# Fitting a nanobody to the strands of ThiS

A binding site built largely from β-strands poses a problem of mixed chemistry. Its nonpolar side chains need a close-fitting cover, while any polar groups buried with them need partners to replace water. The target here, the sulfur carrier protein ThiS from Bacteroidales, presents such a site.

Target sequence: MRITINNQPVELSGEYITIAQLMTERGVKSGGTAIALNNRIVRHENWETTKLNEGDSITLISAAFGG

Starting nanobody: QVQLQESGGGLVQAGGSLRLSCAASGHTSSINFAGWFRQAPGKEREFVGAILISTGDTSYADSVKDRFTISRDNAKNTVYLEMNNLKPEDTAVYYCAALSNYPPNSGGYHALKYWGQGTQVTVSS

Predicted structure:
Amino acid sequence: MRITINNQPVELSGEYITIAQLMTERGVKSGGTAIALNNRIVRHENWETTKLNEGDSITLISAAFGG
Amino acid sequence: QVQLQESGGGLVQAGGSLRLSCAASGHTSSINFAGWFRQAPGKEREFVGAILISTGDTSYADSVKDRFTISRDNAKNTVYLEMNNLKPEDTAVYYCAALSNYPPNSGGYHALKYWGQGTQVTVSS
């Protein structure tokens, strides 16, 4: 499955991938992060239930400066 | 190269209202995603609300839903946070943030985040 994150192409494998799982894999800390999926903002409480599909576009801003 | 400048913070009594402004300058046409974050003393910076510039879509943290509104003035390159029915727990430094696709040749990992300096909001009981 191919998606983009902040205009960067990313290849994902797996049957069912949520925003929460993707953020954990990429080391993005919970809290202080804003995410949009396909021009629609996704609130933090919906990350665990928001499934990713082929061609999805993710935009994010994280408050963490260290990492 | 984008600069964000916040204004409108101050001291207000509980139940009162304030409007924060985030004025953007520089290569502002590349900005599509902007948001408000806040940090109370001793706490991590937390999401308050965000706006997608291209669609006008907004979302808010549950703690501020129905009390805070984000809007934009395209002519002034300014994003606002209107805060109503303020509570003491809203006391924090409020930060504006934006994501720019500049420089576009650098790809998504080289997209730059911009932050304002923060503006203090203090809500007295």

Numbering is sequential along each chain and follows no antibody scheme. The structures are computed, and every effect on binding comes from a calculated assessment of the interface rather than a measurement.

At the start, binder F33 in CDR1 lies across target A34, I35, A36, I41, T59, L60 and I61. CDR2 sits around target I41, while CDR3 and several framework residues gather around target I61 and A63. Each trial mutates the incumbent, the best design so far, and is judged against it.

## Trial 1. G107→T

G107→T in CDR3 is predicted to be tolerated, with about the same result as the starting design. Neither residue keeps a steady hold on the target. Binder K113 gains a hydrogen bond to the backbone of target F65, without evident benefit, and the starting design remains the incumbent.

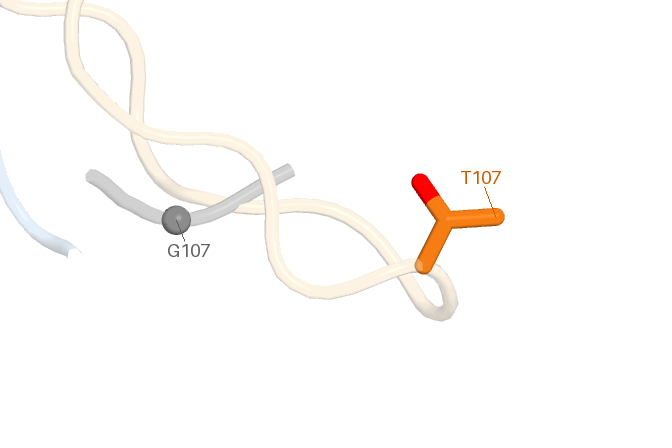
G107→T, with the old binder laid onto the new pose, shows the old residue in gray and the new in orange; target residues, blue in close-ups, are too distant to be drawn. Each close-up shows one of several predicted models, with close polar atoms joined by dashes; the discussion ignores those that don't recur across predictions.

## Trial 2. D57→E + Y109→K

With D57→E + Y109→K, predicted affinity rises sharply. In CDR2, D57 only hydrogen-bonds to the backbone of target I41. Glutamate keeps that bond, rests against target R40 and I41, and forms a salt bridge with R40, plausibly because its extra methylene extends its reach.

In CDR3, Y109's packing and hydrogen bond with target R26 give way to a lysine that merely grazes target N7. Elsewhere, binder S54 bonds to target N39, H110 meets target Q8, and A111 pairs backbones with target N6, although F33 leaves target L60 and N101 loses its bond to target N7. Neither mutation can be credited alone, and both are carried forward.

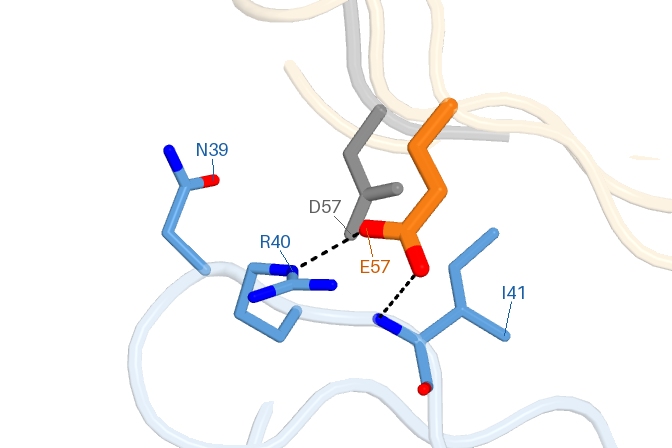
D57→E is shown with target N39, R40 and I41.

## Trial 3. H110→Y

H110→Y in CDR3 is inferior by the score. Histidine both lies against target Q8 and hydrogen-bonds to it, whereas tyrosine keeps only the packing. The smaller ring probably places a polar atom where the glutamine can use it. H110 stays.

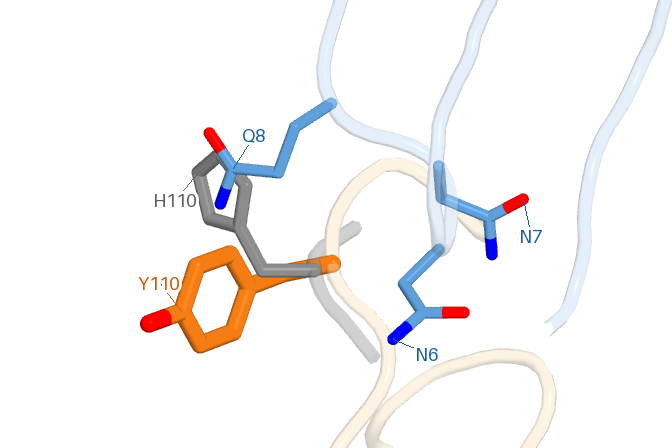
H110→Y is shown beside target N6, N7 and Q8.

## Trial 4. L52→I + S100→A

L52→I + S100→A is predicted to be advantageous. In CDR2, leucine touches target A36, N39, R40 and I41, while isoleucine keeps only N39 and I41. CDR3 position 100 has no stable target contact in either form. Target R43, however, gains hydrogen bonds to binder S59 and the Y60 backbone, and a salt bridge to binder D62. The benefit may therefore be indirect, and cannot be assigned to either mutation. Both join the incumbent.

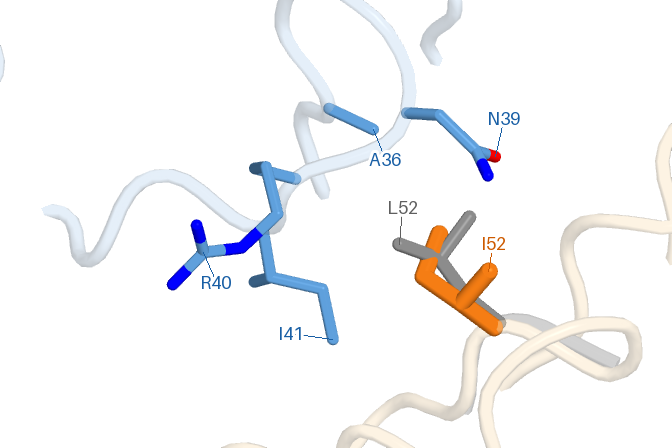
L52→I is shown with target A36, N39, R40 and I41.

## Trial 5. I51→V + L99→N

Predicted affinity is lower for I51→V + L99→N. CDR2 position 51 only skims target I41 before and after. In CDR3, L99 rests on target N6, T59 and I61. Asparagine still meets T59 and I61, and hydrogen-bonds to target N6 and the L60 backbone. Those bonds may not repay the cost of stripping water from an amide, though the valine could also contribute. Neither mutation is kept.

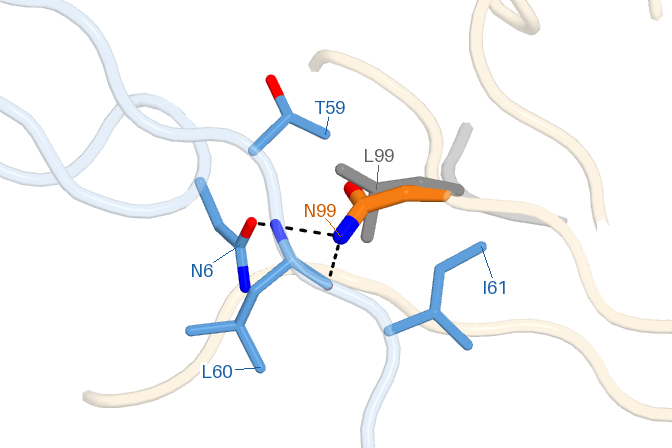
L99→N is shown with target N6, T59, L60 and I61.

## Trial 6. F33→Y + E57→L

F33→Y + E57→L is far less likely to bind, by the model, and is discarded. The complex cannot be placed reliably, so its new contacts are unknown. Leucine cannot reproduce E57's salt bridge to target R40, and tyrosine adds a hydroxyl to the ring that covers target A34, I35, A36, T59 and I61. Either could be costly.

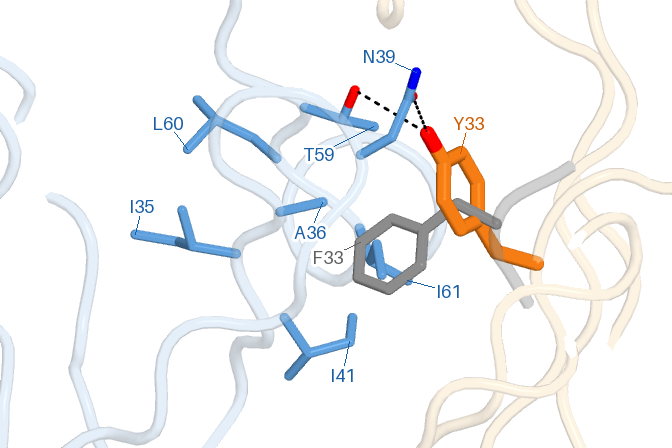
F33→Y is shown with target residues including I35, A36, T59 and I61.

## Trial 7. N101→Q + Y102→L

N101→Q + Y102→L leaves predicted affinity about level. Both original CDR3 residues make only glancing contact with target N7. Glutamine does likewise, and leucine has no consistent partner. These side chains appear peripheral, and the incumbent stands.

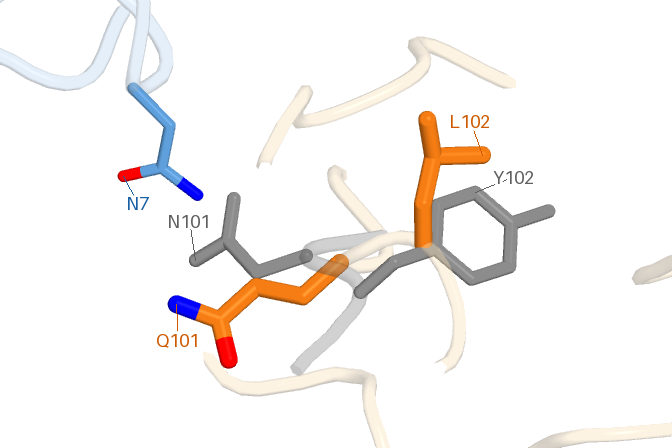
N101→Q + Y102→L is shown near target N7.

## Trial 8. A97→Q

A97→Q, at the base of CDR3, is predicted to be damaging. Alanine scarcely reaches target I61, whereas glutamine hydrogen-bonds to the backbone of target S62. Meanwhile, binder F37 trades target G32 for S62 and A63, and F33 loses target A34 and I35. The longer side chain seems to gain its bond at the expense of neighboring aromatic packing, and it is not adopted.

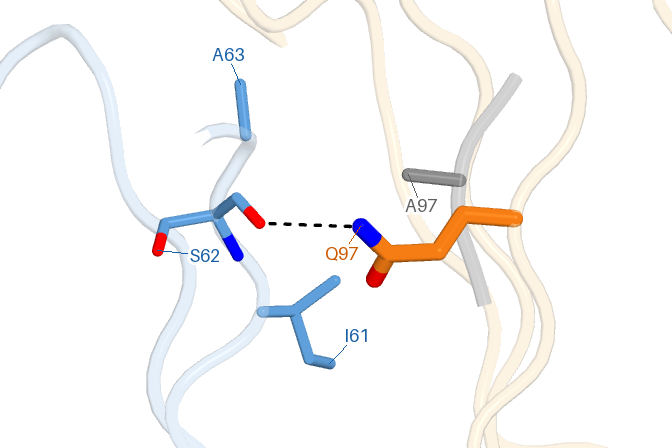
A97→Q is shown with target I61, S62 and A63.

## Trial 9. N32→D

Predicted affinity falls with N32→D in CDR1. Asparagine hydrogen-bonds to target N39, which aspartate hardly contacts. Bonds from binder S54, S59 and H110 to target N39, R43 and Q8, respectively, also disappear. Since the two side chains are similar in size, the new charge or the missing hydrogen-bond donor is a likely cause. N32 is retained.

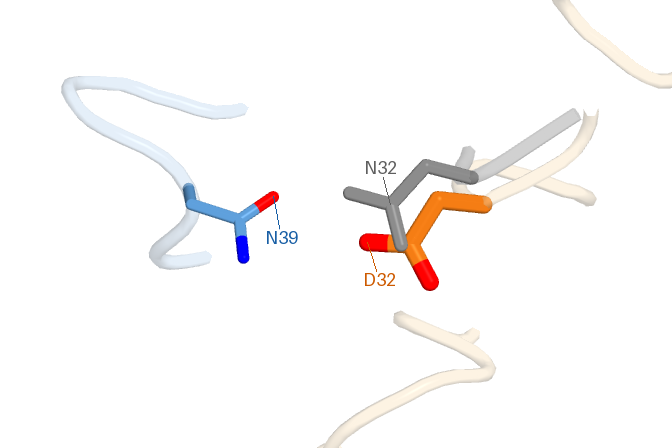
N32→D is shown beside target N39.

## Trial 10. F33→M

F33→M is far inferior by the score. Phenylalanine spans target A34, I35, A36, T59 and I61, but methionine reaches only target L60 and I61, and binder N32 loses its bond to target N39. Hydrophobicity alone appears insufficient, since a flexible chain covers these strands less broadly than a flat ring. F33 stays.

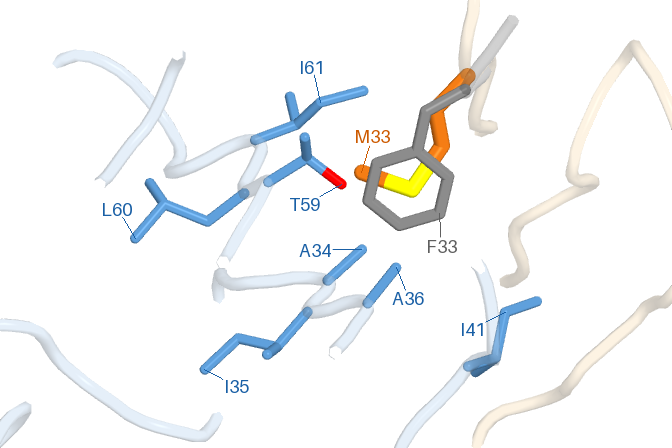
F33→M is shown with target residues including A34, I35, A36, L60 and I61.

## Trial 11. F33→Y + S59→M

For F33→Y + S59→M, predicted affinity is much lower. Tyrosine hydrogen-bonds to target N39 and T59 but leaves target A34, I35 and A36. In CDR2, methionine keeps serine's contact with target I41 and adds target A34, while giving up the bond to target R43. The nanobody shifts, breaking the backbone pairing of binder F47 with target G31. The hydroxyl may pull the ring out of position, but this trial cannot separate the mutations. Both are dropped.

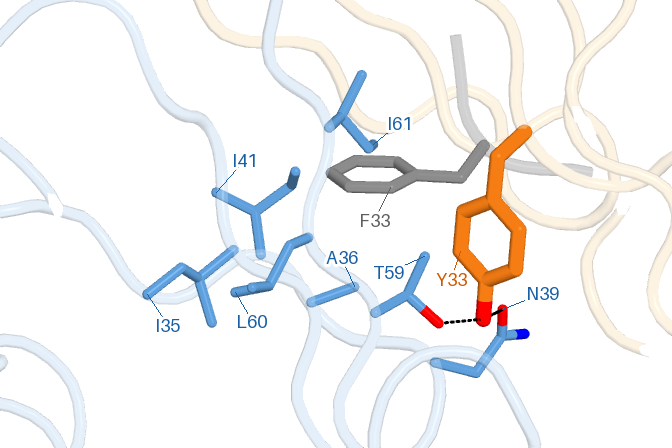
F33→Y is shown with target residues including A36, N39, T59 and I61.

## Trial 12. L99→Y

L99→Y is predicted to be severely damaging. Tyrosine preserves leucine's packing against target N6, T59 and I61 and adds hydrogen bonds to the backbone of target N6 and N7. These contacts do not explain the loss, although the large ring may strain a space suited to leucine. L99 remains.

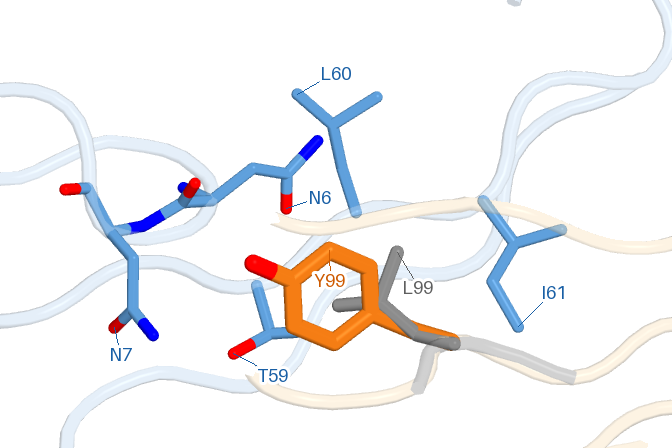
L99→Y is shown with target N6, N7, T59, L60 and I61.

## Trial 13. F33→Y + L99→G

Predicted affinity falls steeply with F33→Y + L99→G. Tyrosine again bonds to target T59 and abandons target A34, I35 and A36, while glycine supplies none of leucine's packing. The binder moves, separating its F37 from target G32 and I61. Disrupted hydrophobic packing is a reasonable explanation, though each mutation's share is unknown. The incumbent is unchanged.

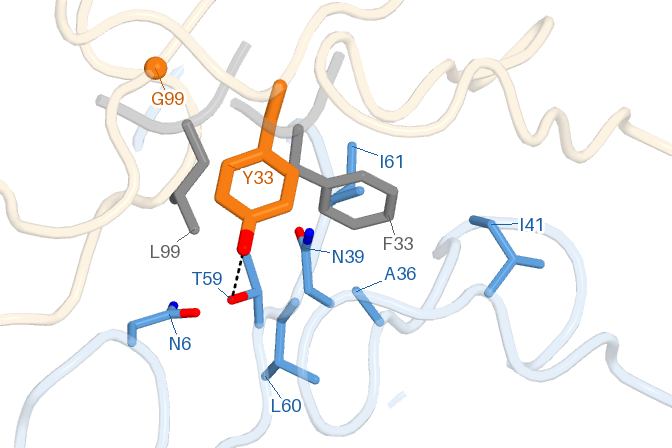
F33→Y + L99→G is shown with target residues including N6, A36, T59 and I61.

## Trial 14. S54→F + T58→I

By the model, the CDR2 pair S54→F + T58→I makes the nanobody much less likely to bind. Serine hydrogen-bonds to target N39, whereas phenylalanine finds no lasting contact. Binder N32 and I52 also lose N39, and S59 loses its bond to target R43. Position 58 only brushes target I41 in either form, so suspicion falls on the bulky ring, without proof. Neither mutation goes forward.

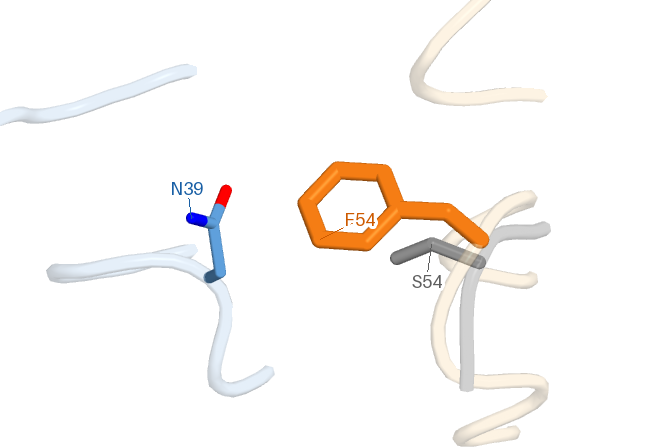
S54→F is shown near target N39.

## Trial 15. N32→H + N101→S

N32→H + N101→S is about equal to the incumbent by the score and does not replace it. Histidine exchanges the hydrogen bond to target N39 for packing against target T59, while position 101 stays at the fringe of target N7. N32's bond thus seems replaceable, which points toward charge as the difficulty with aspartate in trial 9.

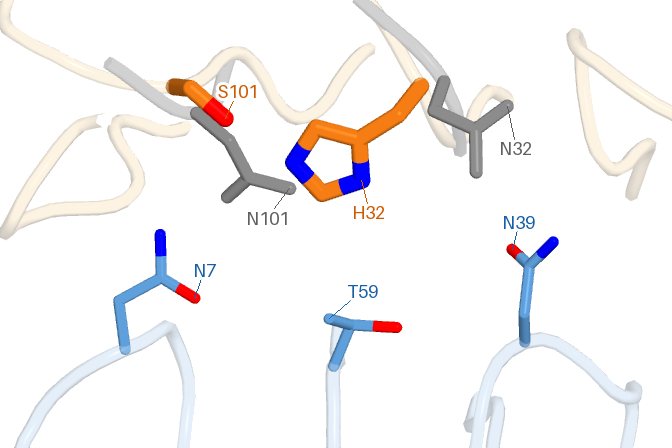
N32→H + N101→S is shown with target N7, N39 and T59.

## Trial 16. T58→R

T58→R is predicted to be tolerated, with no clear gain. Arginine, like threonine, has only marginal contact with target I41, suggesting that this position has room for a long, charged side chain. The incumbent keeps T58.

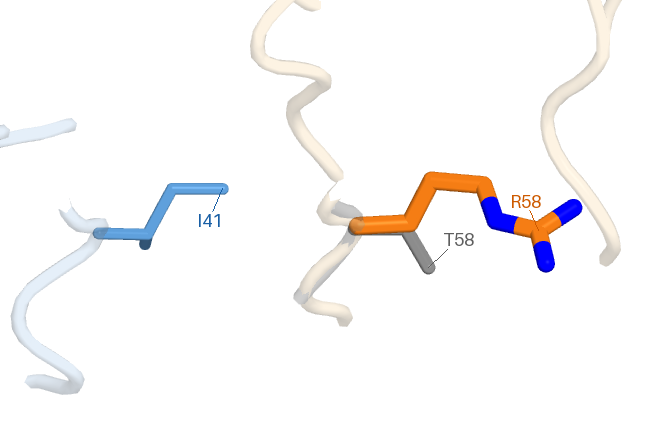
T58→R is shown near target I41.

## Trial 17. S54→D

S54→D lowers predicted affinity and is set aside. Both serine and aspartate hydrogen-bond to target N39, so the contacts alone give no explanation. Together with N32→D, the result suggests that a carboxylate near N39 is unfavorable, perhaps because it loses water without meeting a positive charge.

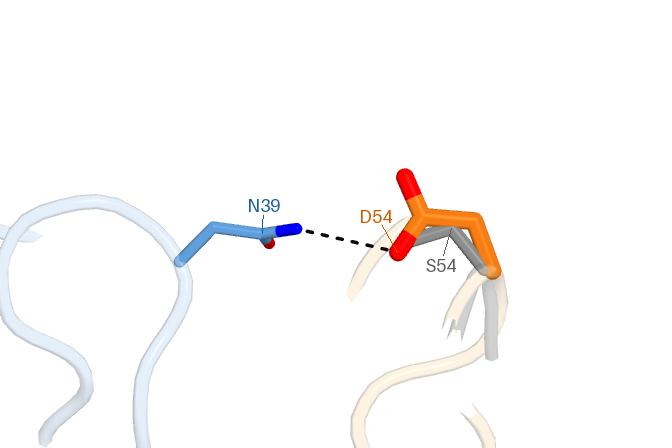
S54→D is shown beside target N39.

## Trial 18. K113→A

K113→A in CDR3 is superior by the score and is carried forward. Lysine lies against target I61 and hydrogen-bonds to the backbone of target S62. Alanine keeps the I61 contact without that bond, and the backbone of binder G108 gains a bond to target N7. A methyl group may cover this nonpolar spot at less cost than a long, charged chain.

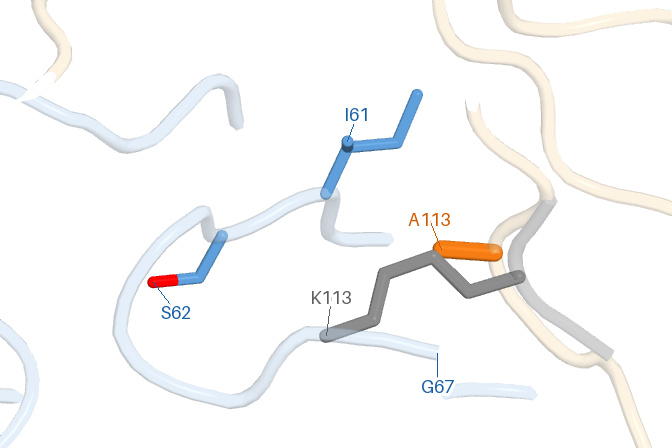
K113→A is shown with target I61, S62 and G67.

## What ThiS asks of a binder

The best design overall carries L52→I + D57→E + S100→A + Y109→K + K113→A. Its predicted affinity is far higher than that of the starting nanobody, and its interface is modelled with confidence.

Final sequence: QVQLQESGGGLVQAGGSLRLSCAASGHTSSINFAGWFRQAPGKEREFVGAIIISTGETSYADSVKDRFTISRDNAKNTVYLEMNNLKPEDTAVYYCAALANYPPNSGGKHALAYWGQGTQVTVSS

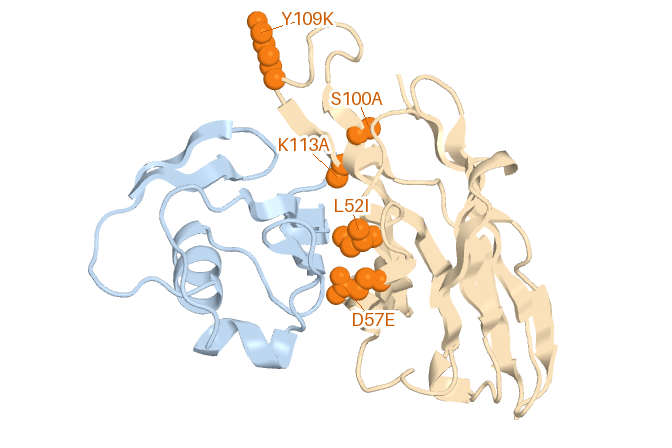
The final complex shows the target in pale blue and the binder in pale orange, with side chains that differ from the start as orange spheres.

The predictions favor a closely fitted nonpolar center. Binder position 33 is best served by phenylalanine, which spans target A34–A36 and T59–I61, and position 99 by leucine. Alanine is preferred at binder positions 97 and 113, near target I61, which framework residues F37 and W115 also cover.

Around this center, the predictions favor well-placed polar partners. Binder E57 pairs with target R40, small neutral S54 and N32 with target N39, S59 with target R43, and H110 with target Q8. Binder I52 adds packing against target I41, and the backbones of F47 and A111 bond to target G31 and N6. The support for E57 and I52 comes only from paired mutations. Binder positions 58, 101, 102 and 107 appear more permissive.

The changes to avoid, by the model, are carboxylates beside target N39, tyrosine at binder position 110, and altered shape or added polarity at binder positions 33, 97 and 99. Several variants gain hydrogen bonds in this center and still lose predicted affinity, so its fit appears to matter more than an extra bond.